Scientist: The target is S-adenosylmethionine decarboxylase proenzyme: MKKVLGEHLIIELYNCDPKILNNKDEIETILKKAAVESGSTVVGSVSHKFSPQGVSVATLIAESHLAIHTWPEHRYAAVDIFTCGDEADPSEAYRYIKDALKAEGWYVREMQRGLHSIQSDRLYLKL

The starting binder is a nanobody, numbered sequentially along its chain: QVQLVESGGSLVQPGGSLRLSCAASGRTKRIVTMGWFRQAPGKEREFVAAIFWLSGSTNYADSAKGRFTLSRDNTKNTVYLQMNSLKPDDTAVYYCAADTVDGSEGRLYNLRYWGQGTQVTVSS

Computed backbone of the complex, before any changes:
């Protein structure tokens, strides 16, 4: 049996509000609040706004991290949420972010992270 | 799992008003959006209105703007569709729909959970 150490959500958000997507301070606030909604403790955050548009934020939590990259010109955000332990619920962070960006389409892939069976878990990277 | 029950569908005269309601039960704390769709005889189902559950932000189809108002009861898992200035073209079965955070994909215009529908008839 695999031992799961963390849960990683890889998230696509489509047709979001482009004014929100291009607002660095608002995006950073959204991620901090999303972390709190997941039951996580925010440790720190860094953010950057690109020219001519687009925002990146990484929020460090006691249980791992949240990150977002936005493309206002495509009304699109790429989000990842990684949580460790049994107490945090990354789906609540995802729920908060989706609502706050007013996303009209979404796709989520979940990856369980941890100790995989050696015999069943061989990865070959293909470019 | 979310279960949805619509009510309020009726026969009304053109120019009249109706208020539809939709009550959600089950795992309602997981809801991310709720809305209304309609299907007229011989036509495809179409989006009418939806609400983003946490923020309360609303989205309306062009055919509904200015005439229909979507609202929610903050103390219940219920949404209401107030329909004013009804026209014969509004005759349809109206469906409540919802989505939750548990799905791997979704769109505002194609939600996962559906009610049984309530008939609205506007007689000309």
């Amino acid at each position: 049996m695999k031992k799961v150490l963390g849960e990683h959500l890889i998230i696509e958000l489509y047709n979001c509000d482009p004014k929100i997507l291009n607002n660095k301070d608002e995006i950073e606030t959204i991620l901090k609040k999303a972390a709190v909604e997941s039951g996580s403790t925010v440790v720190g955050s860094v953010s950057h706004k690109f020219s001519p548009q687009g925002v990146s934020v990484a929020t460090l939590i006691a249980e791992s991290h949240l990150a977002i990259h936005t493309w206002p010109e495509h009304r699109y955000a790429a989000v990842d949420i990684f949580t460790c332990g049994d107490e945090a619920d990354p789906s609540e962070a995802y729920r908060y972010i989706k609502d706050a960006l007013k996303a009209e389409g979404w796709y989520v892939r979940e990856m369980q992270r941890g100790l995989h069976s050696i015999q069943s878990d061989r990865l070959y990277l293909k470019l | 799992q979310v279960q949805l029950v619509e009510s309020g569908g009726s026969l009304v005269q053109p120019g009249g008003s109706l208020r539809l309601s939709c009550a959600a039960s089950g795992r309602t704390k997981r809801i991310v959006t709720m809305g209304w769709f309609r299907q007229a005889p011989g036509k495809e189902r179409e989006f009418v209105a939806a609400i983003f559950w946490l923020s309360g932000s609303t989205n309306y189809a062009d055919s509904a703007k200015g005439r229909f108002t979507l609202s929610r009861d903050n103390t219940k898992n219920t949404v209401y569709l107030q329909m004013n200035s009804l026209k014969p073209d509004d005759t349809a079965v109206y469906y409540c729909a919802a989505d939750t955070v548990d799905g791997s994909e979704g769109r505002l215009y194609n939600l996962r959970y559906w009610g049984q529908g309530t008939q609205v008839t506007v007689s000309s």

How does it sit?

Colleague: CDR1 and CDR2 lie against the target's helix around R95 and D99, with binder R30 forming salt bridges to target D89 and E92. CDR3 pairs backbone to backbone with the target strand from E104 to V108. All structures and binding changes here are computed, not measured.

Scientist: Binder R107 in CDR3 grazes target E104, G105 and W106. Does R107F improve binding?

Colleague: No, predicted binding drops, and no reliable pose emerges. The arginine's faint contacts don't explain why.

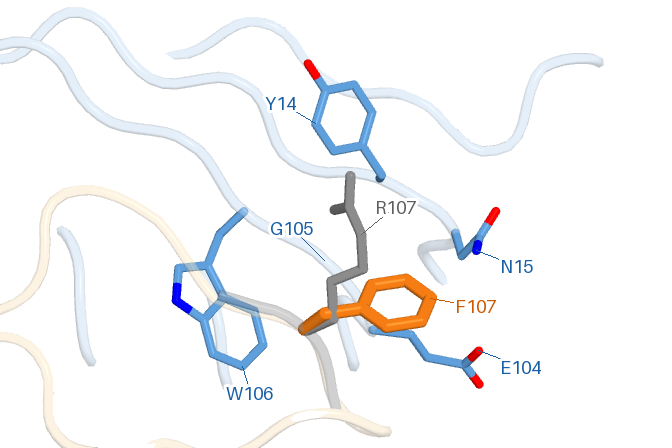
R107F near target E104, G105 and W106, with the old side chain gray, the new one orange and target residues blue. Only one of the repeated predictions is pictured each time, with dashes for its possible hydrogen bonds; a bond that most other predictions lack is treated as absent in the text.

Scientist: Binder T33 in CDR1 has no steady contact with the target. What does T33V do to affinity?

Colleague: It raises predicted affinity, so this candidate becomes the parent, the design later swaps build on. V33 packs against target W106. Trading a hydroxyl for a methyl probably suits that aromatic surface.

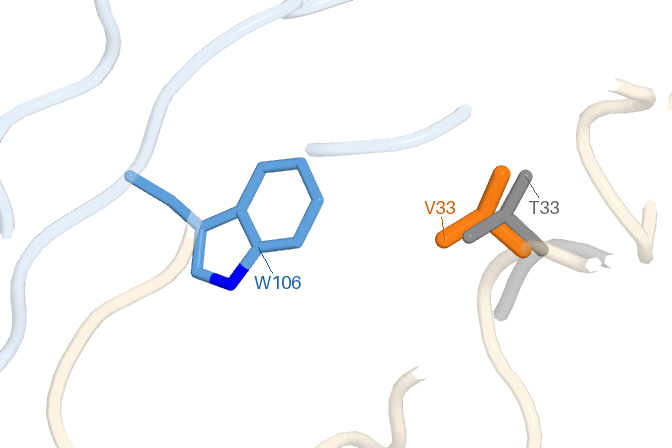
T33V beside target W106.

Scientist: In CDR3, S104 pairs with the backbone of target V108, and R107 still grazes the strand. Is it true that S104T with R107S binds more poorly than the parent?

Colleague: No, it is predicted to bind far more strongly, and both swaps carry forward. T104 keeps the pairing and adds packing on target Y107, while S107 remains peripheral. Threonine's preference for strands may help, but neither swap can be credited alone.

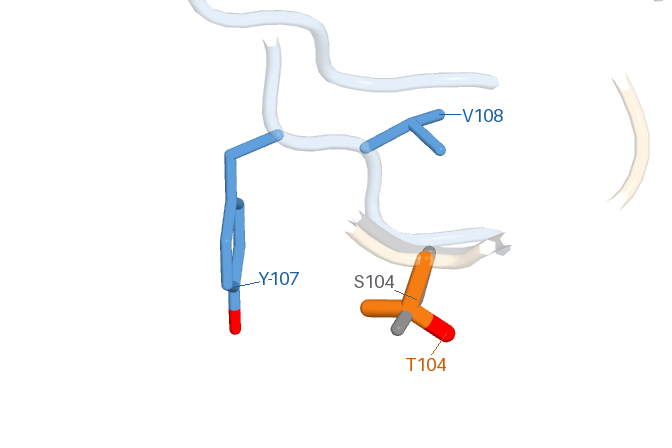
S104T beside target Y107 and V108.

Scientist: Also in CDR3, G103 brushes target V108 and E105 rests on target Y107. G103W with E105K: keep or toss?

Colleague: Toss; modelled binding is far worse, with no dependable pose. Tryptophan might crowd the loop or restrict a bend that glycine allows, though the charge reversal comes with it.

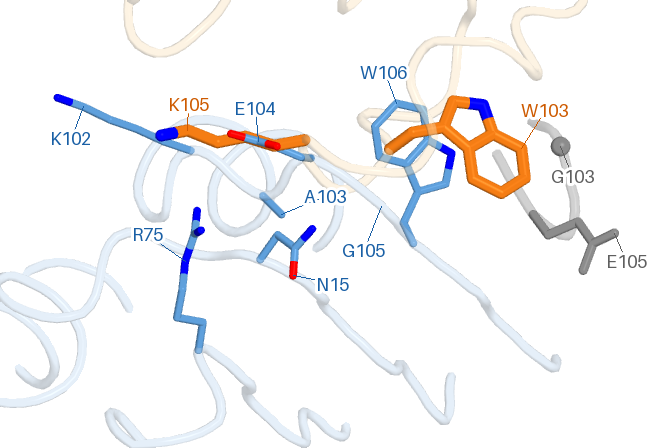
G103W and E105K overlaid on the parent's pose, with target residues including E104, G105 and W106.

Scientist: Binder V32 in CDR1 packs on target R95. Does V32T bind less well than the parent?

Colleague: No, it is predicted to bind better and becomes the parent. T32 packs on target R95 and K98 and hydrogen-bonds to K98, so a similar shape with a hydroxyl seems to suit these charged neighbors. Binder L111 also gains packing on target W106, while binder T104 loses its packing on target Y107.

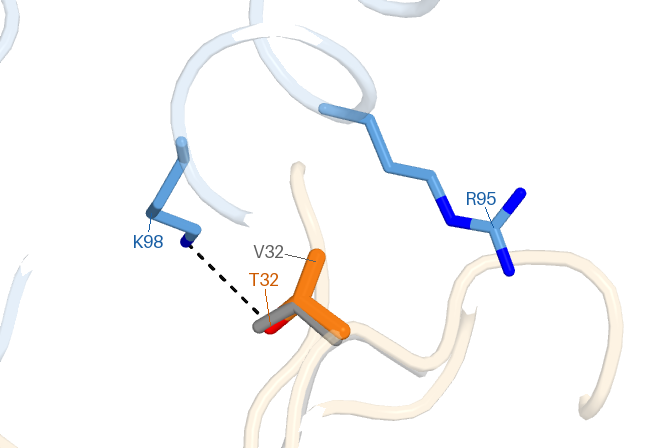
V32T beside target R95 and K98.

Scientist: That L111 is in CDR3, and F52 in CDR2 lies against target D99, K102 and A103. Does F52R with L111I strengthen binding?

Colleague: No, computed binding falls sharply, and the pose becomes uncertain. Arginine may be unwelcome near target K102, or isoleucine may fit target W106 poorly; the pair doesn't separate them.

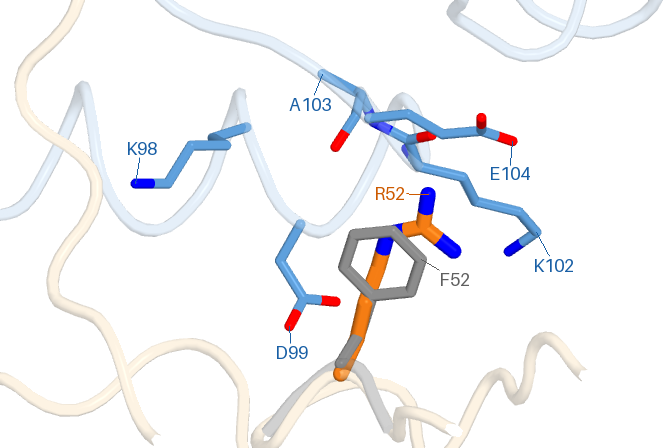
F52R overlaid on the parent's pose, near target D99, K102 and A103.

Scientist: Binder S55 in CDR2 hydrogen-bonds to target D99 through both backbone and side chain. How does S55N affect affinity?

Colleague: It greatly reduces predicted affinity. N55 keeps its backbone bond and packs on target D99, but its side chain now bonds to that residue's backbone. Binder W53 loses its own backbone bond to it. Serine's short hydroxyl probably fits this network better.

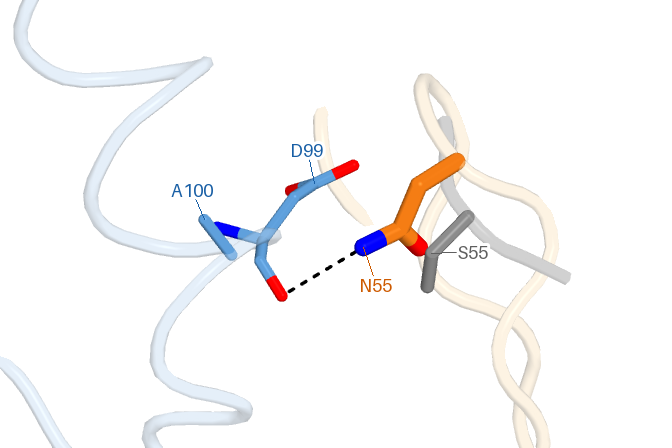
S55N beside target D99 and A100.

Scientist: Binder L108 in CDR3 packs on target E104 and pairs with its backbone. Would L108R bind more poorly?

Colleague: Yes, far more poorly in the prediction. R108 keeps those contacts and adds a salt bridge to target E104, and binder D99 gains a hydrogen bond to target W106. But binder Y109 loses its bond to target E104, and binder W53 its bond to target D99. The new ion pair apparently doesn't repay the disruption.

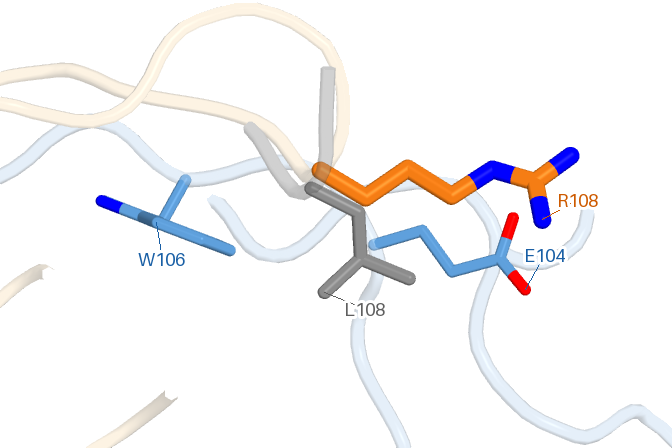
L108R beside target E104 and W106.

Scientist: The backbone of I31 in CDR1 bonds to target R95, and S55 holds target D99. I31Y with S55Y: keep or toss?

Colleague: Toss; expected binding is much weaker, and no convincing pose forms. Tyrosine at 55 could disrupt the same network as asparagine, but I31Y may contribute too.

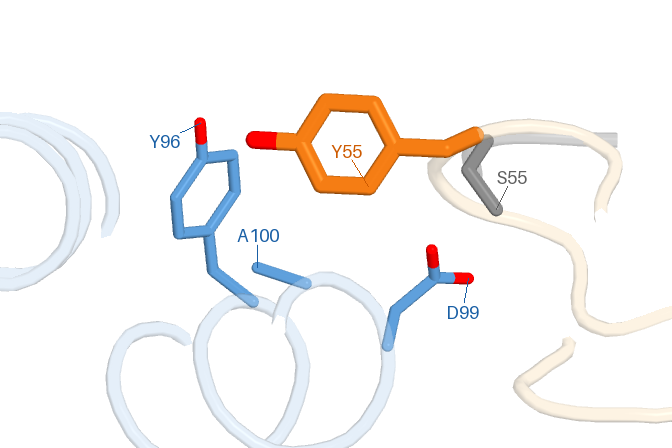
S55Y overlaid on the parent's pose, near target Y96, D99 and A100.

Scientist: Binder T104 pairs with the backbone of target V108. Does T104L bind less well?

Colleague: No, about as well by prediction, so the parent stays. L104 keeps the pairing and adds packing on target V108. The backbone bond seems to matter more than extra hydrophobic contact.

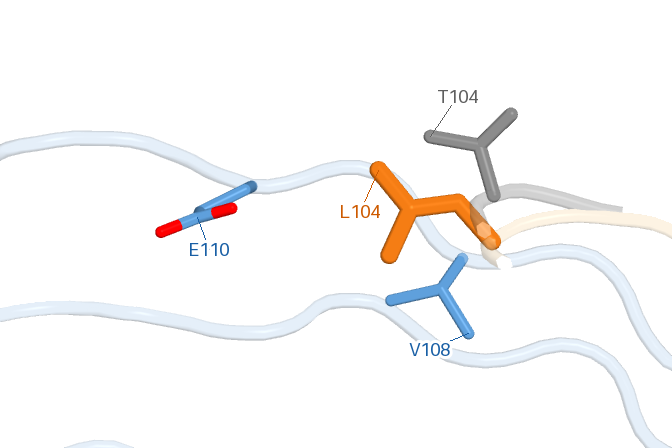
T104L near target V108 and E110.

Scientist: Binder E105 lies against target Y107. Does E105R make binding better?

Colleague: No, predicted binding stays about the same, and the parent keeps glutamate. R105 also packs on target Y107, suggesting that a long side chain of either charge serves. That casts suspicion on G103W in the earlier pair, without proving it.

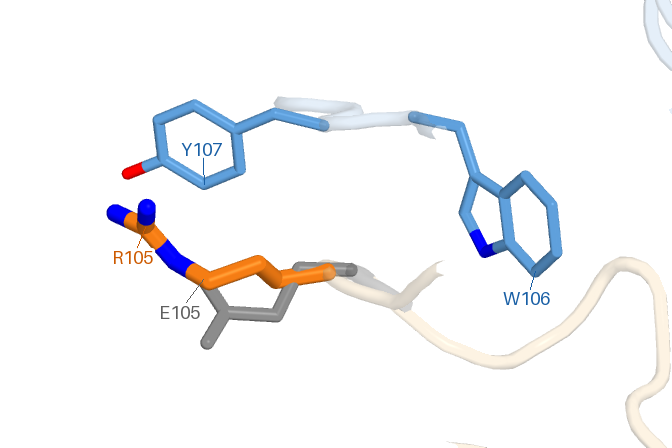
E105R beside target W106 and Y107.

Scientist: Binder F52 covers target D99, K102 and A103, while binder L108 sits on target E104. What do F52L and L108T together do to affinity?

Colleague: They cut predicted affinity heavily. The pose shifts, and neither new residue keeps steady contact. Binder R30, W53 and L54 lose contacts with target S91, D99 and Y96, respectively. Shrinking both side chains may remove support, though their shares are unclear.

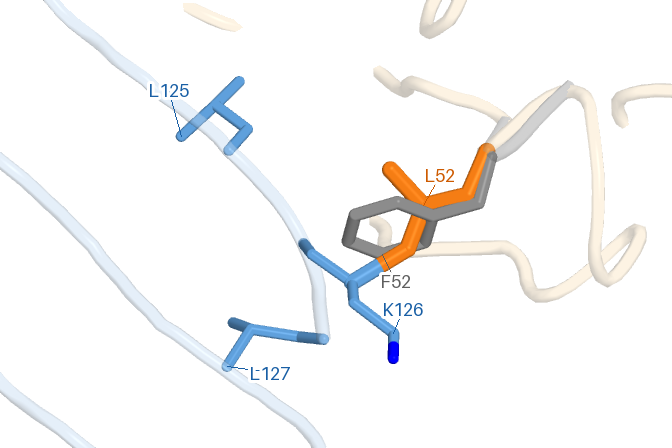
F52L with the parent overlaid on the candidate's pose, near target L125, K126 and L127.

Scientist: Binder G106 in CDR3 pairs with the backbone of target W106. Is G106R the poorer binder?

Colleague: Yes, it is predicted to be weaker. R106 keeps the pairing and packs on the tryptophan, but binder R30 loses its hydrogen bond to target S91, and binder W53 its bond to target D99. A side chain here may nudge the other loops out of place.

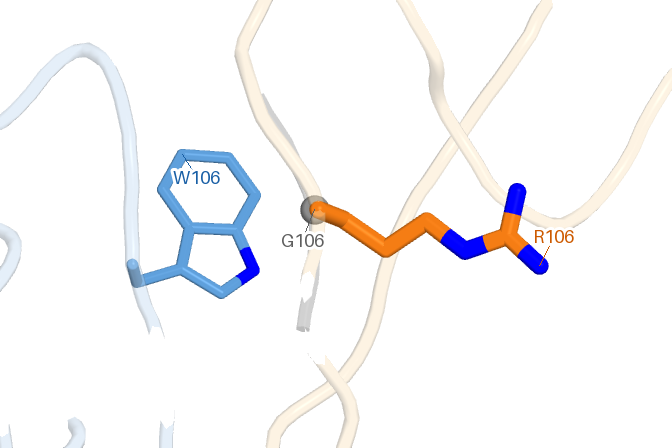
G106R beside target W106.

Scientist: Binder L54 in CDR2 packs on target R95, Y96 and D99, with a backbone bond to the last. L54F: keep or toss?

Colleague: Toss; modelled binding worsens. F54 keeps the other contacts but loses target R95. Backbone bonds from binder K29 to target R95 and binder W53 to target D99 also go, as does binder V101's packing on target Y94. The rigid ring probably fits the helix less well.

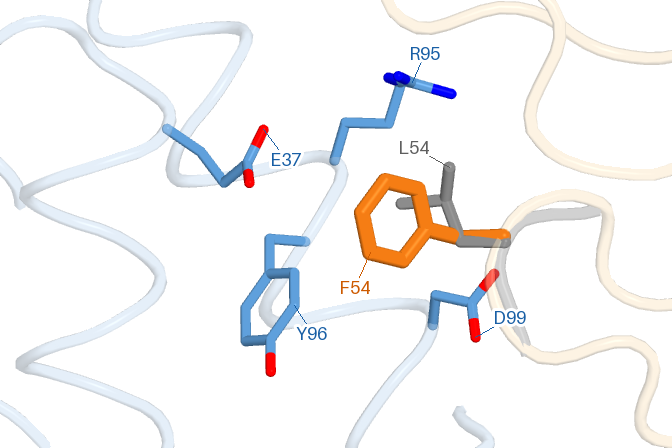
L54F near target R95, Y96 and D99.

Scientist: Back at binder G106 and its backbone pairing with target W106, does G106S bind less well than the parent?

Colleague: Yes, much less well, according to the prediction. S106 keeps the pairing and packs on the tryptophan, yet binder W53 again loses its bond to target D99. Since serine fares worse than arginine, bulk alone can't explain this. The loop may need glycine's backbone freedom.

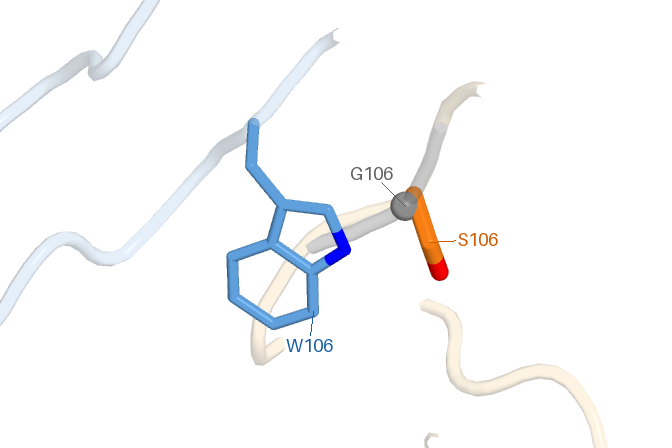
G106S beside target W106.

Scientist: Which design is best overall?

Colleague: The one carrying V32T, T33V, S104T and R107S. It has a confidently modelled interface and is predicted to bind far better than the start: QVQLVESGGSLVQPGGSLRLSCAASGRTKRITVMGWFRQAPGKEREFVAAIFWLSGSTNYADSAKGRFTLSRDNTKNTVYLQMNSLKPDDTAVYYCAADTVDGTEGSLYNLRYWGQGTQVTVSS

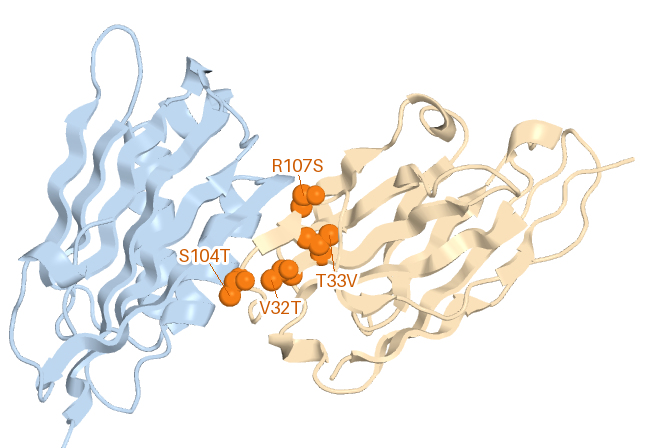
The final complex, with the target pale blue, the binder pale orange and side chains that differ from the start as orange spheres.

Scientist: So what does this target want from a binder?

Colleague: The predictions favor holding its helix and strand together. On the helix side, that means binder R30 for the acidic pair, a small hydroxyl at 32 for target K98, and leucine at 54 and serine at 55 around target D99. Valine is favored at binder 33, although its contact with target W106 doesn't persist in the final model. Binder F52 seems worth keeping, but it only changes in paired swaps.

Along the strand, they favor backbone pairing through binder 104, 106 and 108, with glycine at 106 and leucine at 108. Binder 104 accepts threonine or leucine, and 105 accepts either charge. They disfavor phenylalanine at binder 54 or 107, larger residues at 55, and added contacts that cost existing hydrogen bonds, especially the one from binder W53 to target D99.